Scientist: A phenylalanine sits on one of the target's helices, in a site that mixes hydrocarbon side chains with acidic ones. The target is a DUF2508 family protein from Cohnella, possibly just one domain of it, and the binder is a 92-residue minibinder.

Target: MLGRTSKRKRSSADEARAQLREEIRQARKEREVAQCLFENAMEFERIDHAIYTLEAAEKRLDILLREAKQVWGDSGEDGYSMQRVSL

Starting binder: SSSEEFREAREFLESTGKSLSELVREAARGSREAKRELVKLLRAVNASSSPYRVEASQIIKKILILIVRGRADPEELDRLIRRLSAILGIPQ

Structure prediction before any mutation:
Amino acid sequence: MLGRTSKRKRSSADEARAQLREEIRQARKEREVAQCLFENAMEFERIDHAIYTLEAAEKRLDILLREAKQVWGDSGEDGYSMQRVSL
Amino acid sequence: SSSEEFREAREFLESTGKSLSELVREAARGSREAKRELVKLLRAVNASSSPYRVEASQIIKKILILIVRGRADPEELDRLIRRLSAILGIPQ
């Protein structure tokens, strides 16, 4: 049986998981950039804009982490701590 | 700090009808209006010529970050509120 090469078409589910992992990684980075911009802002309008940007980044990350819980919560990828970082 | 140096900030806070602690607590519980009031307090602090202006601004920014990220440890928030109150010249 040479089956290794015969099937490497990723399933739709595998591709969706890989994409979700990358989206979470990107959302975490965007949150850290938004926090840095807020911390360094000096003018009121930049501060006001930056707090909204930080809130949006946190909300996006929360949404993605809830999706990850639905995708991996029953699928057996236990031990992957995607949801605890924000505490 | 001098009562004149942060007068705009104190007057803004009085106009809300809330103590600083009440405002921070409401923001930590998810009140969008309380978060906006903290940003307006930051604007009022930044209008000051006080040598403590930068420290006061940094404290308000840190409070907002802790609230938005959901890392609002009550003891850390309380320490920040006490220091900010001392800088602004207000009772807690």

Colleague: That is the target's Phe38, and the binder meets the site with its third and fourth helices. All structures and outcomes here come from computational prediction, with no experiment to confirm them.

Scientist: The starting design is the current lead. Its Arg32 forms a salt bridge with target Glu55, and its Leu42 rests on target Ile47. What does p.Arg32Leu + p.Leu42Thr do?

Colleague: Predicted affinity falls, and the design has no reliable pose. Losing the charge pair or putting a hydroxyl against hydrocarbon could each be responsible.

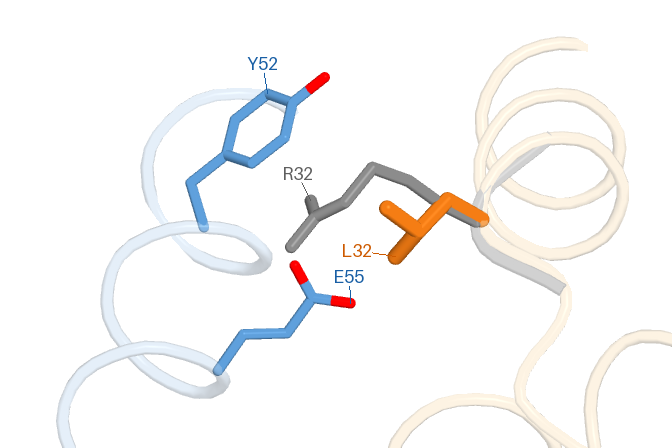
Close-up of p.Arg32Leu near target Tyr52 and Glu55, laid onto the earlier pose, with the old side chain gray, the new one orange and target residues blue. In every panel, a dashed line is a polar contact in that particular model; a bond that most other predictions lack is treated as absent in the text.

Scientist: Binder Lys35 also pairs with target Glu55. How about p.Lys35Met + p.Leu42Val?

Colleague: Predicted binding is about the same, so the lead stays. The binder sits differently, with Met35 on target Phe44 and Ile47 and Val42 on target Phe38. Those nonpolar contacts may offset the lost salt bridge.

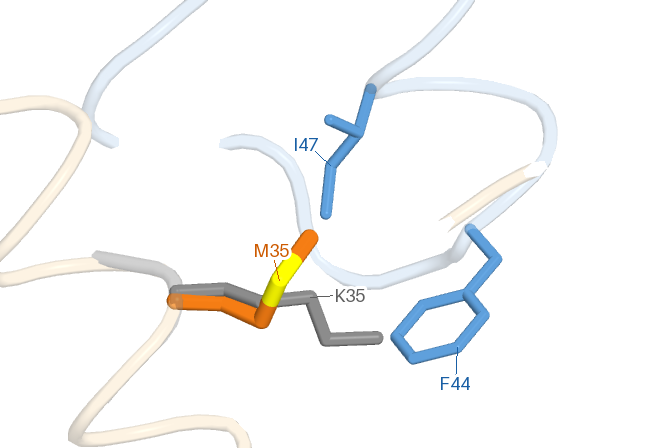
Close-up of p.Lys35Met with target Phe44 and Ile47, the old binder laid onto the new pose.

Scientist: Take p.Asn46His + p.Ile65Gln + p.Val68Leu + p.Arg69Glu. On the target, Asn46 grazes Met42 and Ile47, Ile65 lies on Gln35, Phe38 and Glu39, and Val68 on Leu54, Glu55 and Glu58. Arg69 bonds to target Glu32, Gln35 and Glu58, though close to the like-charged Arg31.

Colleague: The modelled interaction gets far weaker, with no dependable pose. Glu69 would face acidic former partners and Gln65 would bring polarity to the target's Phe38, but neither is tested alone.

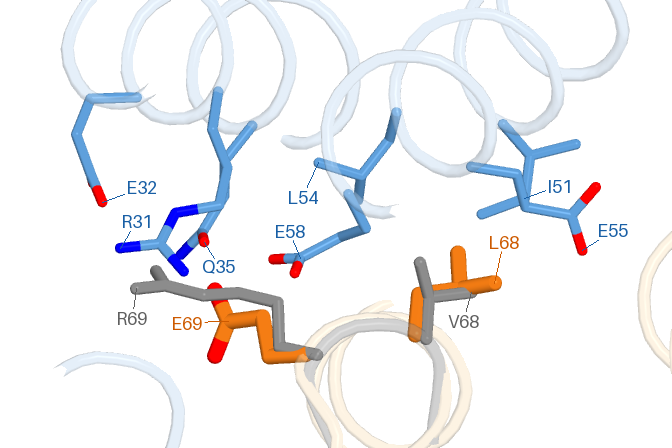
Close-up of p.Val68Leu + p.Arg69Glu near target Arg31, Glu32, Leu54 and Glu58, laid onto the earlier pose.

Scientist: Binder Arg43 leans on target Phe44, and Leu64 on target Phe38. What follows from p.Arg43Leu + p.Leu64Tyr?

Colleague: Predicted affinity rises sharply, making this the current lead. Leu43 keeps target Phe44, while Tyr64 touches target Phe38 and Ile51 and hydrogen-bonds to Glu55. Binder Asn46 gains a bond to the target's Met42 backbone, though Arg32 loses its salt bridge. Better nonpolar coverage may explain the gain, and either mutation could supply it.

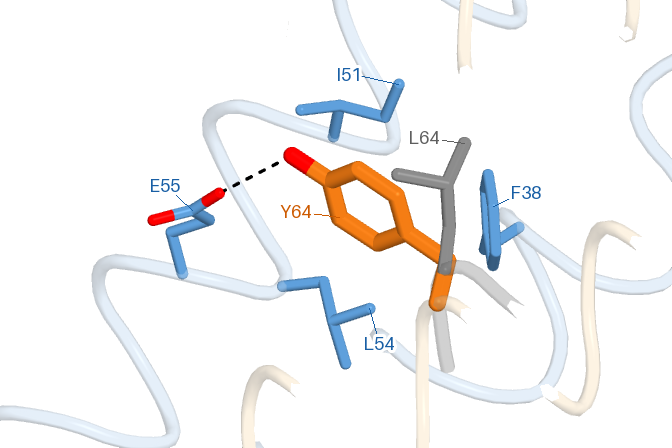
Close-up of p.Leu64Tyr with target Phe38, Ile51, Leu54 and Glu55.

Scientist: And p.Ser57Thr + p.Arg71Lys? Ser57 only brushes target Met42, and Arg71, in a binder loop, has no consistent partner.

Colleague: That design is inferior by the score. Thr57 and Lys71 do as little as their predecessors, so the contacts don't explain it.

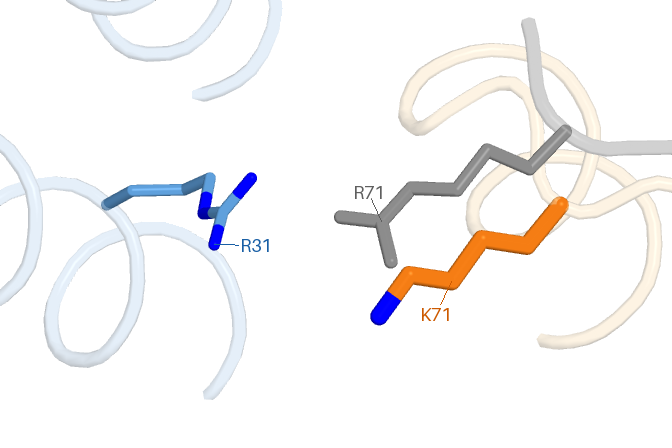
Close-up of p.Arg71Lys with target Arg31.

Scientist: Binder Val39 now meets target Ile51. Lys61 lies against target Phe38 and Glu39 and bonds to the backbone of Glu39 and Ala41. What about p.Val39Leu + p.Lys61Phe?

Colleague: Predicted binding is much weaker, and the placement is uncertain. Phenylalanine cannot donate those side-chain hydrogen bonds, and leucine may crowd position 39.

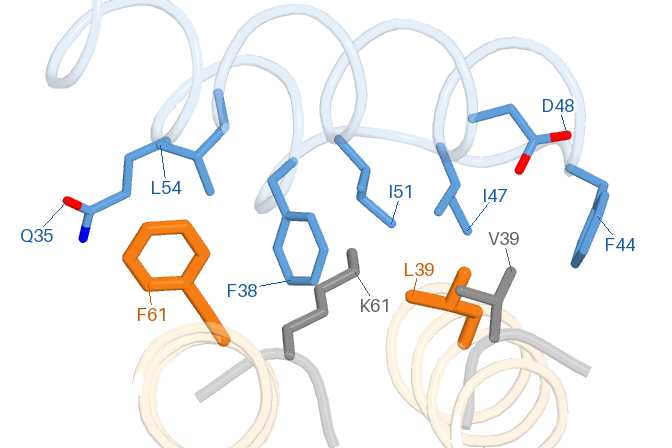
Close-up of p.Val39Leu + p.Lys61Phe with target Phe38, Phe44, Ile47 and Ile51.

Scientist: Consider p.Ile65Phe + p.Val68Met, where Ile65 covers target Gln35, Phe38 and Glu39, and Val68 touches target Glu55 and Glu58.

Colleague: Predicted affinity falls steeply, and no trustworthy pose emerges. Both side chains grow, perhaps beyond the room between the helices.

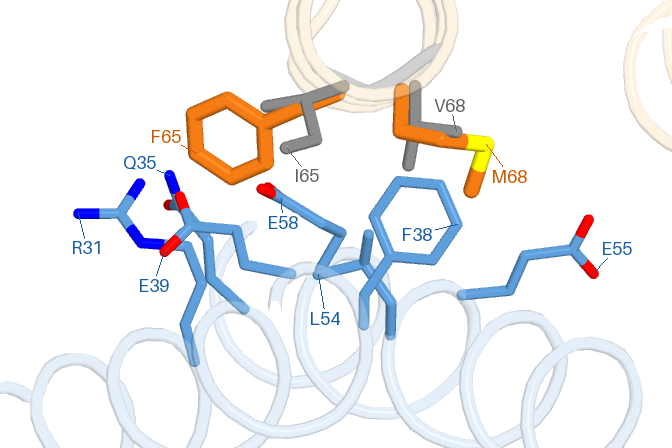
Close-up of p.Ile65Phe + p.Val68Met with target Gln35, Phe38, Glu55 and Glu58.

Scientist: How does p.Asn46Ile + p.Gln58Lys + p.Tyr64Leu + p.Ile65His fare? Asn46 and Gln58 bond to the target backbone at Met42 and Glu39 respectively, and Tyr64 and Ile65 both touch target Phe38.

Colleague: It is far inferior by the score, without a credible pose. Ile46 cannot keep its predecessor's bond, and His65 brings a polar ring to an aliphatic position, but the blame can't be divided.

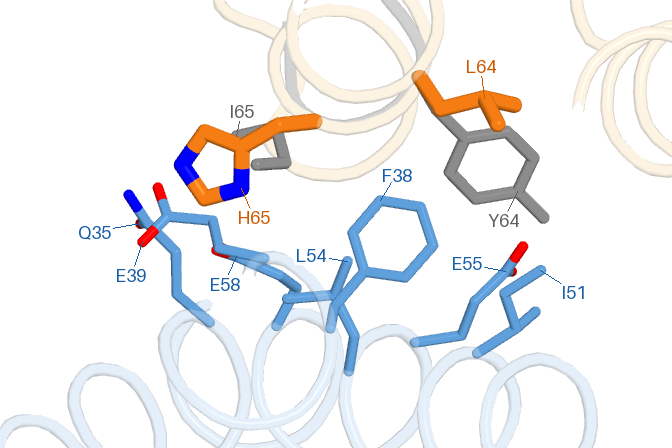
Close-up of p.Tyr64Leu + p.Ile65His near target Gln35, Phe38, Ile51 and Glu55, laid onto the earlier pose.

Scientist: Then p.Leu43Val + p.Ile65Val shortens Leu43, on target Phe44, and Ile65, on target Gln35, Phe38 and Glu39.

Colleague: The modelled interaction gets weaker. Val43 still meets target Phe44, but Val65 no longer reaches target Glu39, and binder Lys35 loses its bridge to target Glu55. Valine may be too short at 65.

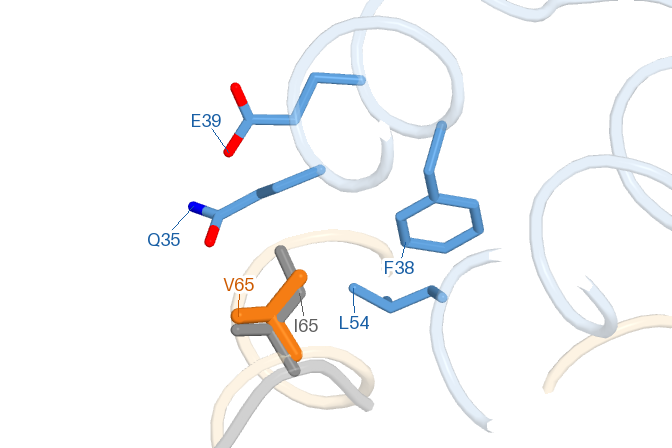
Close-up of p.Ile65Val with target Gln35, Phe38, Glu39 and Leu54.

Scientist: What of p.Val39Ile + p.Leu42Phe + p.Leu43Ile + p.Lys61Arg? The first three positions contact target Ile51, Ile47 and Phe44 respectively, and Lys61 holds the target backbone.

Colleague: Predicted binding is far weaker, and the binder finds no convincing position. The chemical classes are preserved, so extra bulk or altered shape is a plausible cause.

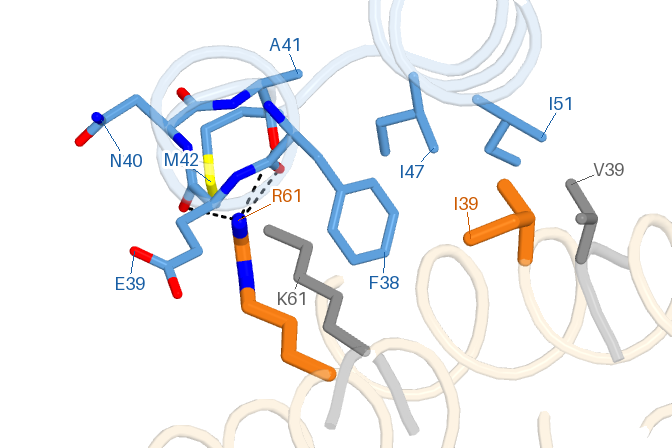
Close-up of p.Val39Ile + p.Lys61Arg with target Phe38, Glu39, Ala41 and Ile51.

Scientist: Binder Lys35 and Arg69 pair with target Glu55 and Glu58, while Leu43 and Ile65 sit on target Phe44 and Phe38. What happens with p.Lys35His + p.Leu43Gln + p.Ile65Val + p.Arg69Asn?

Colleague: There is a large fall in predicted affinity, and the pose is unreliable. The design probably gives up charge pairing and nonpolar surface with little in return.

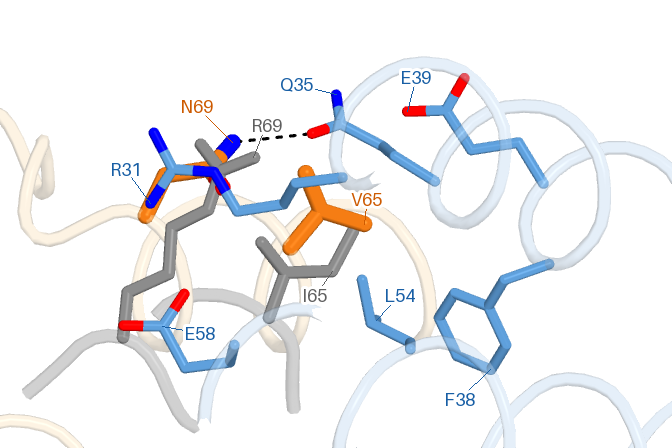
Close-up of p.Ile65Val + p.Arg69Asn with target Arg31, Gln35, Phe38 and Glu58.

Scientist: And p.Val39Ala + p.Leu43Ala + p.Ile65Leu + p.Arg69Phe? The first three touch target Ile51, Phe44 and Phe38 respectively. Arg69 bonds to target Gln35 and Glu58 and lies against Arg31.

Colleague: Predicted binding is stronger, and this becomes the current lead. On the target, Ala39 meets Phe44 and Ile47, Ala43 meets Glu43 and Phe44, and Leu65 keeps Gln35 and Phe38. Phe69 spreads across target Arg31, Gln35, Leu54, Glu58 and Leu87, and binder Arg36 gains a salt bridge to target Asp48. The alanines may let the helix settle closer while the ring removes charge repulsion, though no mutation earns the credit alone.

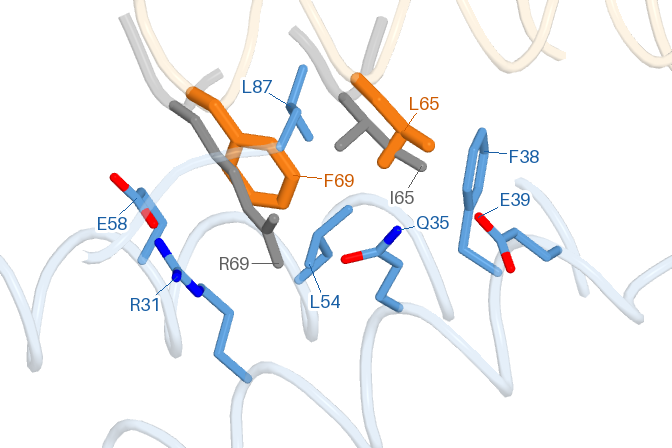
Close-up of p.Ile65Leu + p.Arg69Phe with target Arg31, Phe38, Leu54, Glu58 and Leu87.

Scientist: With Ala43 against target Glu43 and Phe44, and Leu65 against target Gln35 and Phe38, how is p.Ala43Lys + p.Leu65Lys?

Colleague: The modelled interaction gets much weaker, leaving no believable pose. Burying charge beside those rings is probably costly, despite the acids nearby.

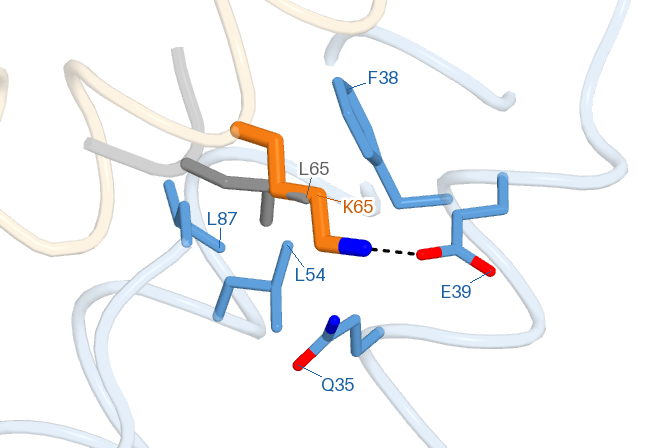
Close-up of p.Leu65Lys with target Gln35, Phe38, Glu39 and Leu54.

Scientist: In p.Phe69Leu + p.Arg71Gly, the outgoing ring spans the patch from target Arg31 to Leu87, and Arg71 skims target Val85 and Leu87.

Colleague: Predicted affinity falls. Leu69 keeps target Arg31, Glu58 and Leu87 but loses Gln35 and Leu54, and Gly71 has no lasting contact. Leucine seems to fill the patch less well, although glycine may also loosen the loop.

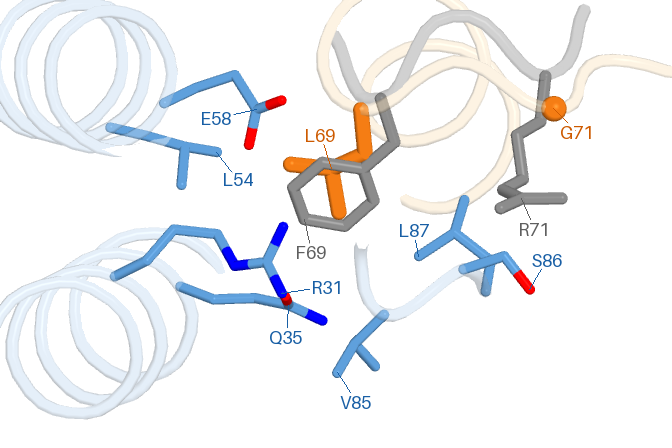
Close-up of p.Phe69Leu + p.Arg71Gly with target Arg31, Gln35, Leu54 and Leu87.

Scientist: Binder Arg36 bridges to target Asp48, and Leu65 rests on target Gln35 and Phe38. What does p.Arg36His + p.Leu65Met give?

Colleague: Weaker predicted binding. His36 hydrogen-bonds to target Asp48 and Tyr52, and Met65 adds target Leu54. These may not repay the lost salt bridge and methionine's greater flexibility.

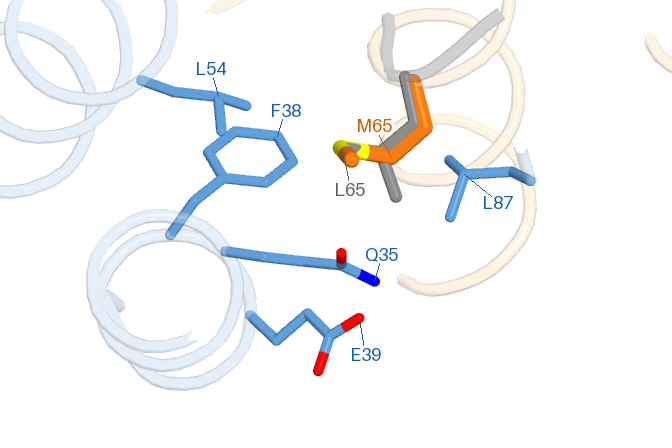
Close-up of p.Leu65Met with target Gln35, Phe38 and Leu54.

Scientist: How about p.Asn46Asp + p.Phe69Leu? Asn46 bonds to the target's Met42 backbone, and Phe69 covers the patch around target Leu54 and Leu87.

Colleague: By the score it is far inferior. The pose changes, moving Leu69 to target Ile51 and Glu55, and Asp46 touches target Met42 without the bond. This drop exceeds that of the other Leu69 design, hinting that asparagine's hydrogen-bond donor matters.

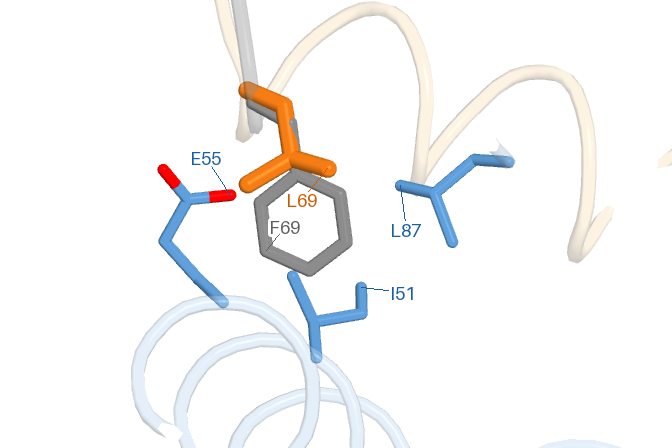
Close-up of p.Phe69Leu with target Ile51, Glu55 and Leu87, the old binder laid onto the new pose.

Scientist: Binder Lys40 lies on target Phe44, and Arg53 hardly reaches target Met42. What comes of p.Lys40Met + p.Arg53Lys?

Colleague: Predicted affinity is essentially unchanged, and the lead stays. Met40 keeps target Phe44, while Lys53 has no regular partner. Methionine probably just stands in for lysine's hydrocarbon stem.

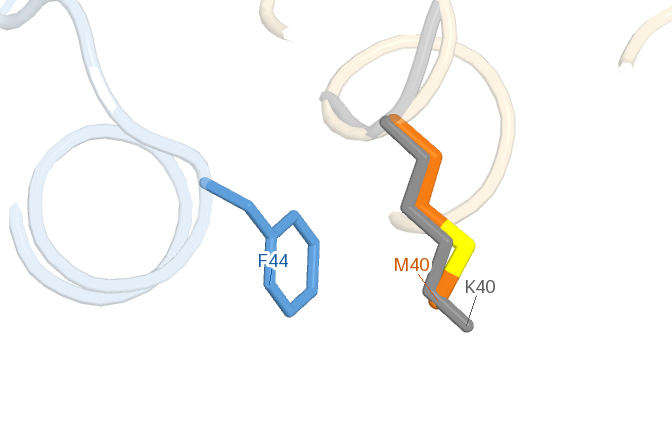
Close-up of p.Lys40Met with target Phe44.

Scientist: And p.Lys40Glu + p.Tyr64Leu? Lys40 touches target Phe44, and Tyr64 now only packs against target Phe38 and Ile51.

Colleague: The modelled interaction gets stronger, so this is the current lead. Glu40 and Leu64 keep those same partners, and the contacts don't explain the gain. Tyrosine evidently isn't required at 64 in this setting.

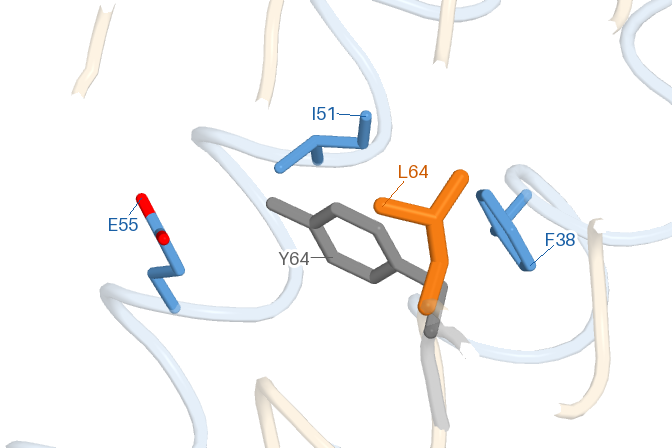
Close-up of p.Tyr64Leu with target Phe38, Ile51 and Glu55.

Scientist: Which design is best overall?

Colleague: That one, with far stronger predicted binding than the start and a confidently modelled interface. Relative to the start, it carries p.Val39Ala + p.Lys40Glu + p.Arg43Ala + p.Ile65Leu + p.Arg69Phe.

Final binder: SSSEEFREAREFLESTGKSLSELVREAARGSREAKRELAELLAAVNASSSPYRVEASQIIKKILLLIVFGRADPEELDRLIRRLSAILGIPQ

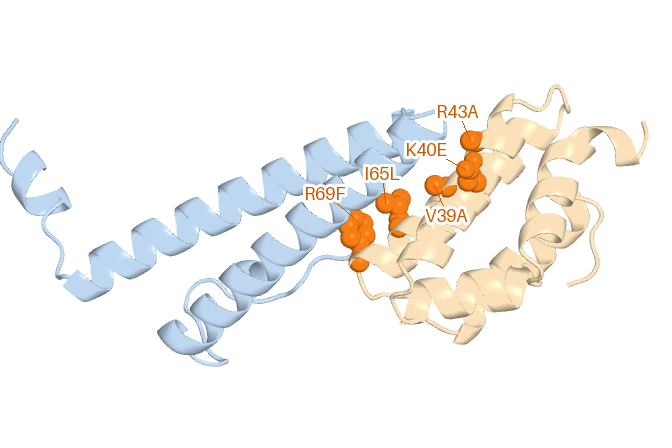
The whole final complex, with the target pale blue, the binder pale orange and side chains that differ from the start as orange spheres.

Scientist: So what does this target want from a binder?

Colleague: The predictions favor a close nonpolar fit edged with polar bonds, though mutations made in groups leave individual credit uncertain. On the binder's fourth helix, that means leucines at 64 and 65 against target Phe38, valine at 68 and phenylalanine at 69, reaching target Leu54 and Leu87. On the third, it means alanines at 39 and 43 and leucine at 42, facing target Phe44 and Ile47, while position 40 tolerates varied side chains.

Around that core, the predictions favor binder Asn46 and Lys61 bonding to the target backbone, and positive charges at 32, 35 and 36 facing target Glu55 and Asp48. They argue against polar, charged or aromatic side chains at 65, extra bulk at 39, 42 or 68, replacing the ring at 69 with something smaller, and giving up the donors at 46 and 61.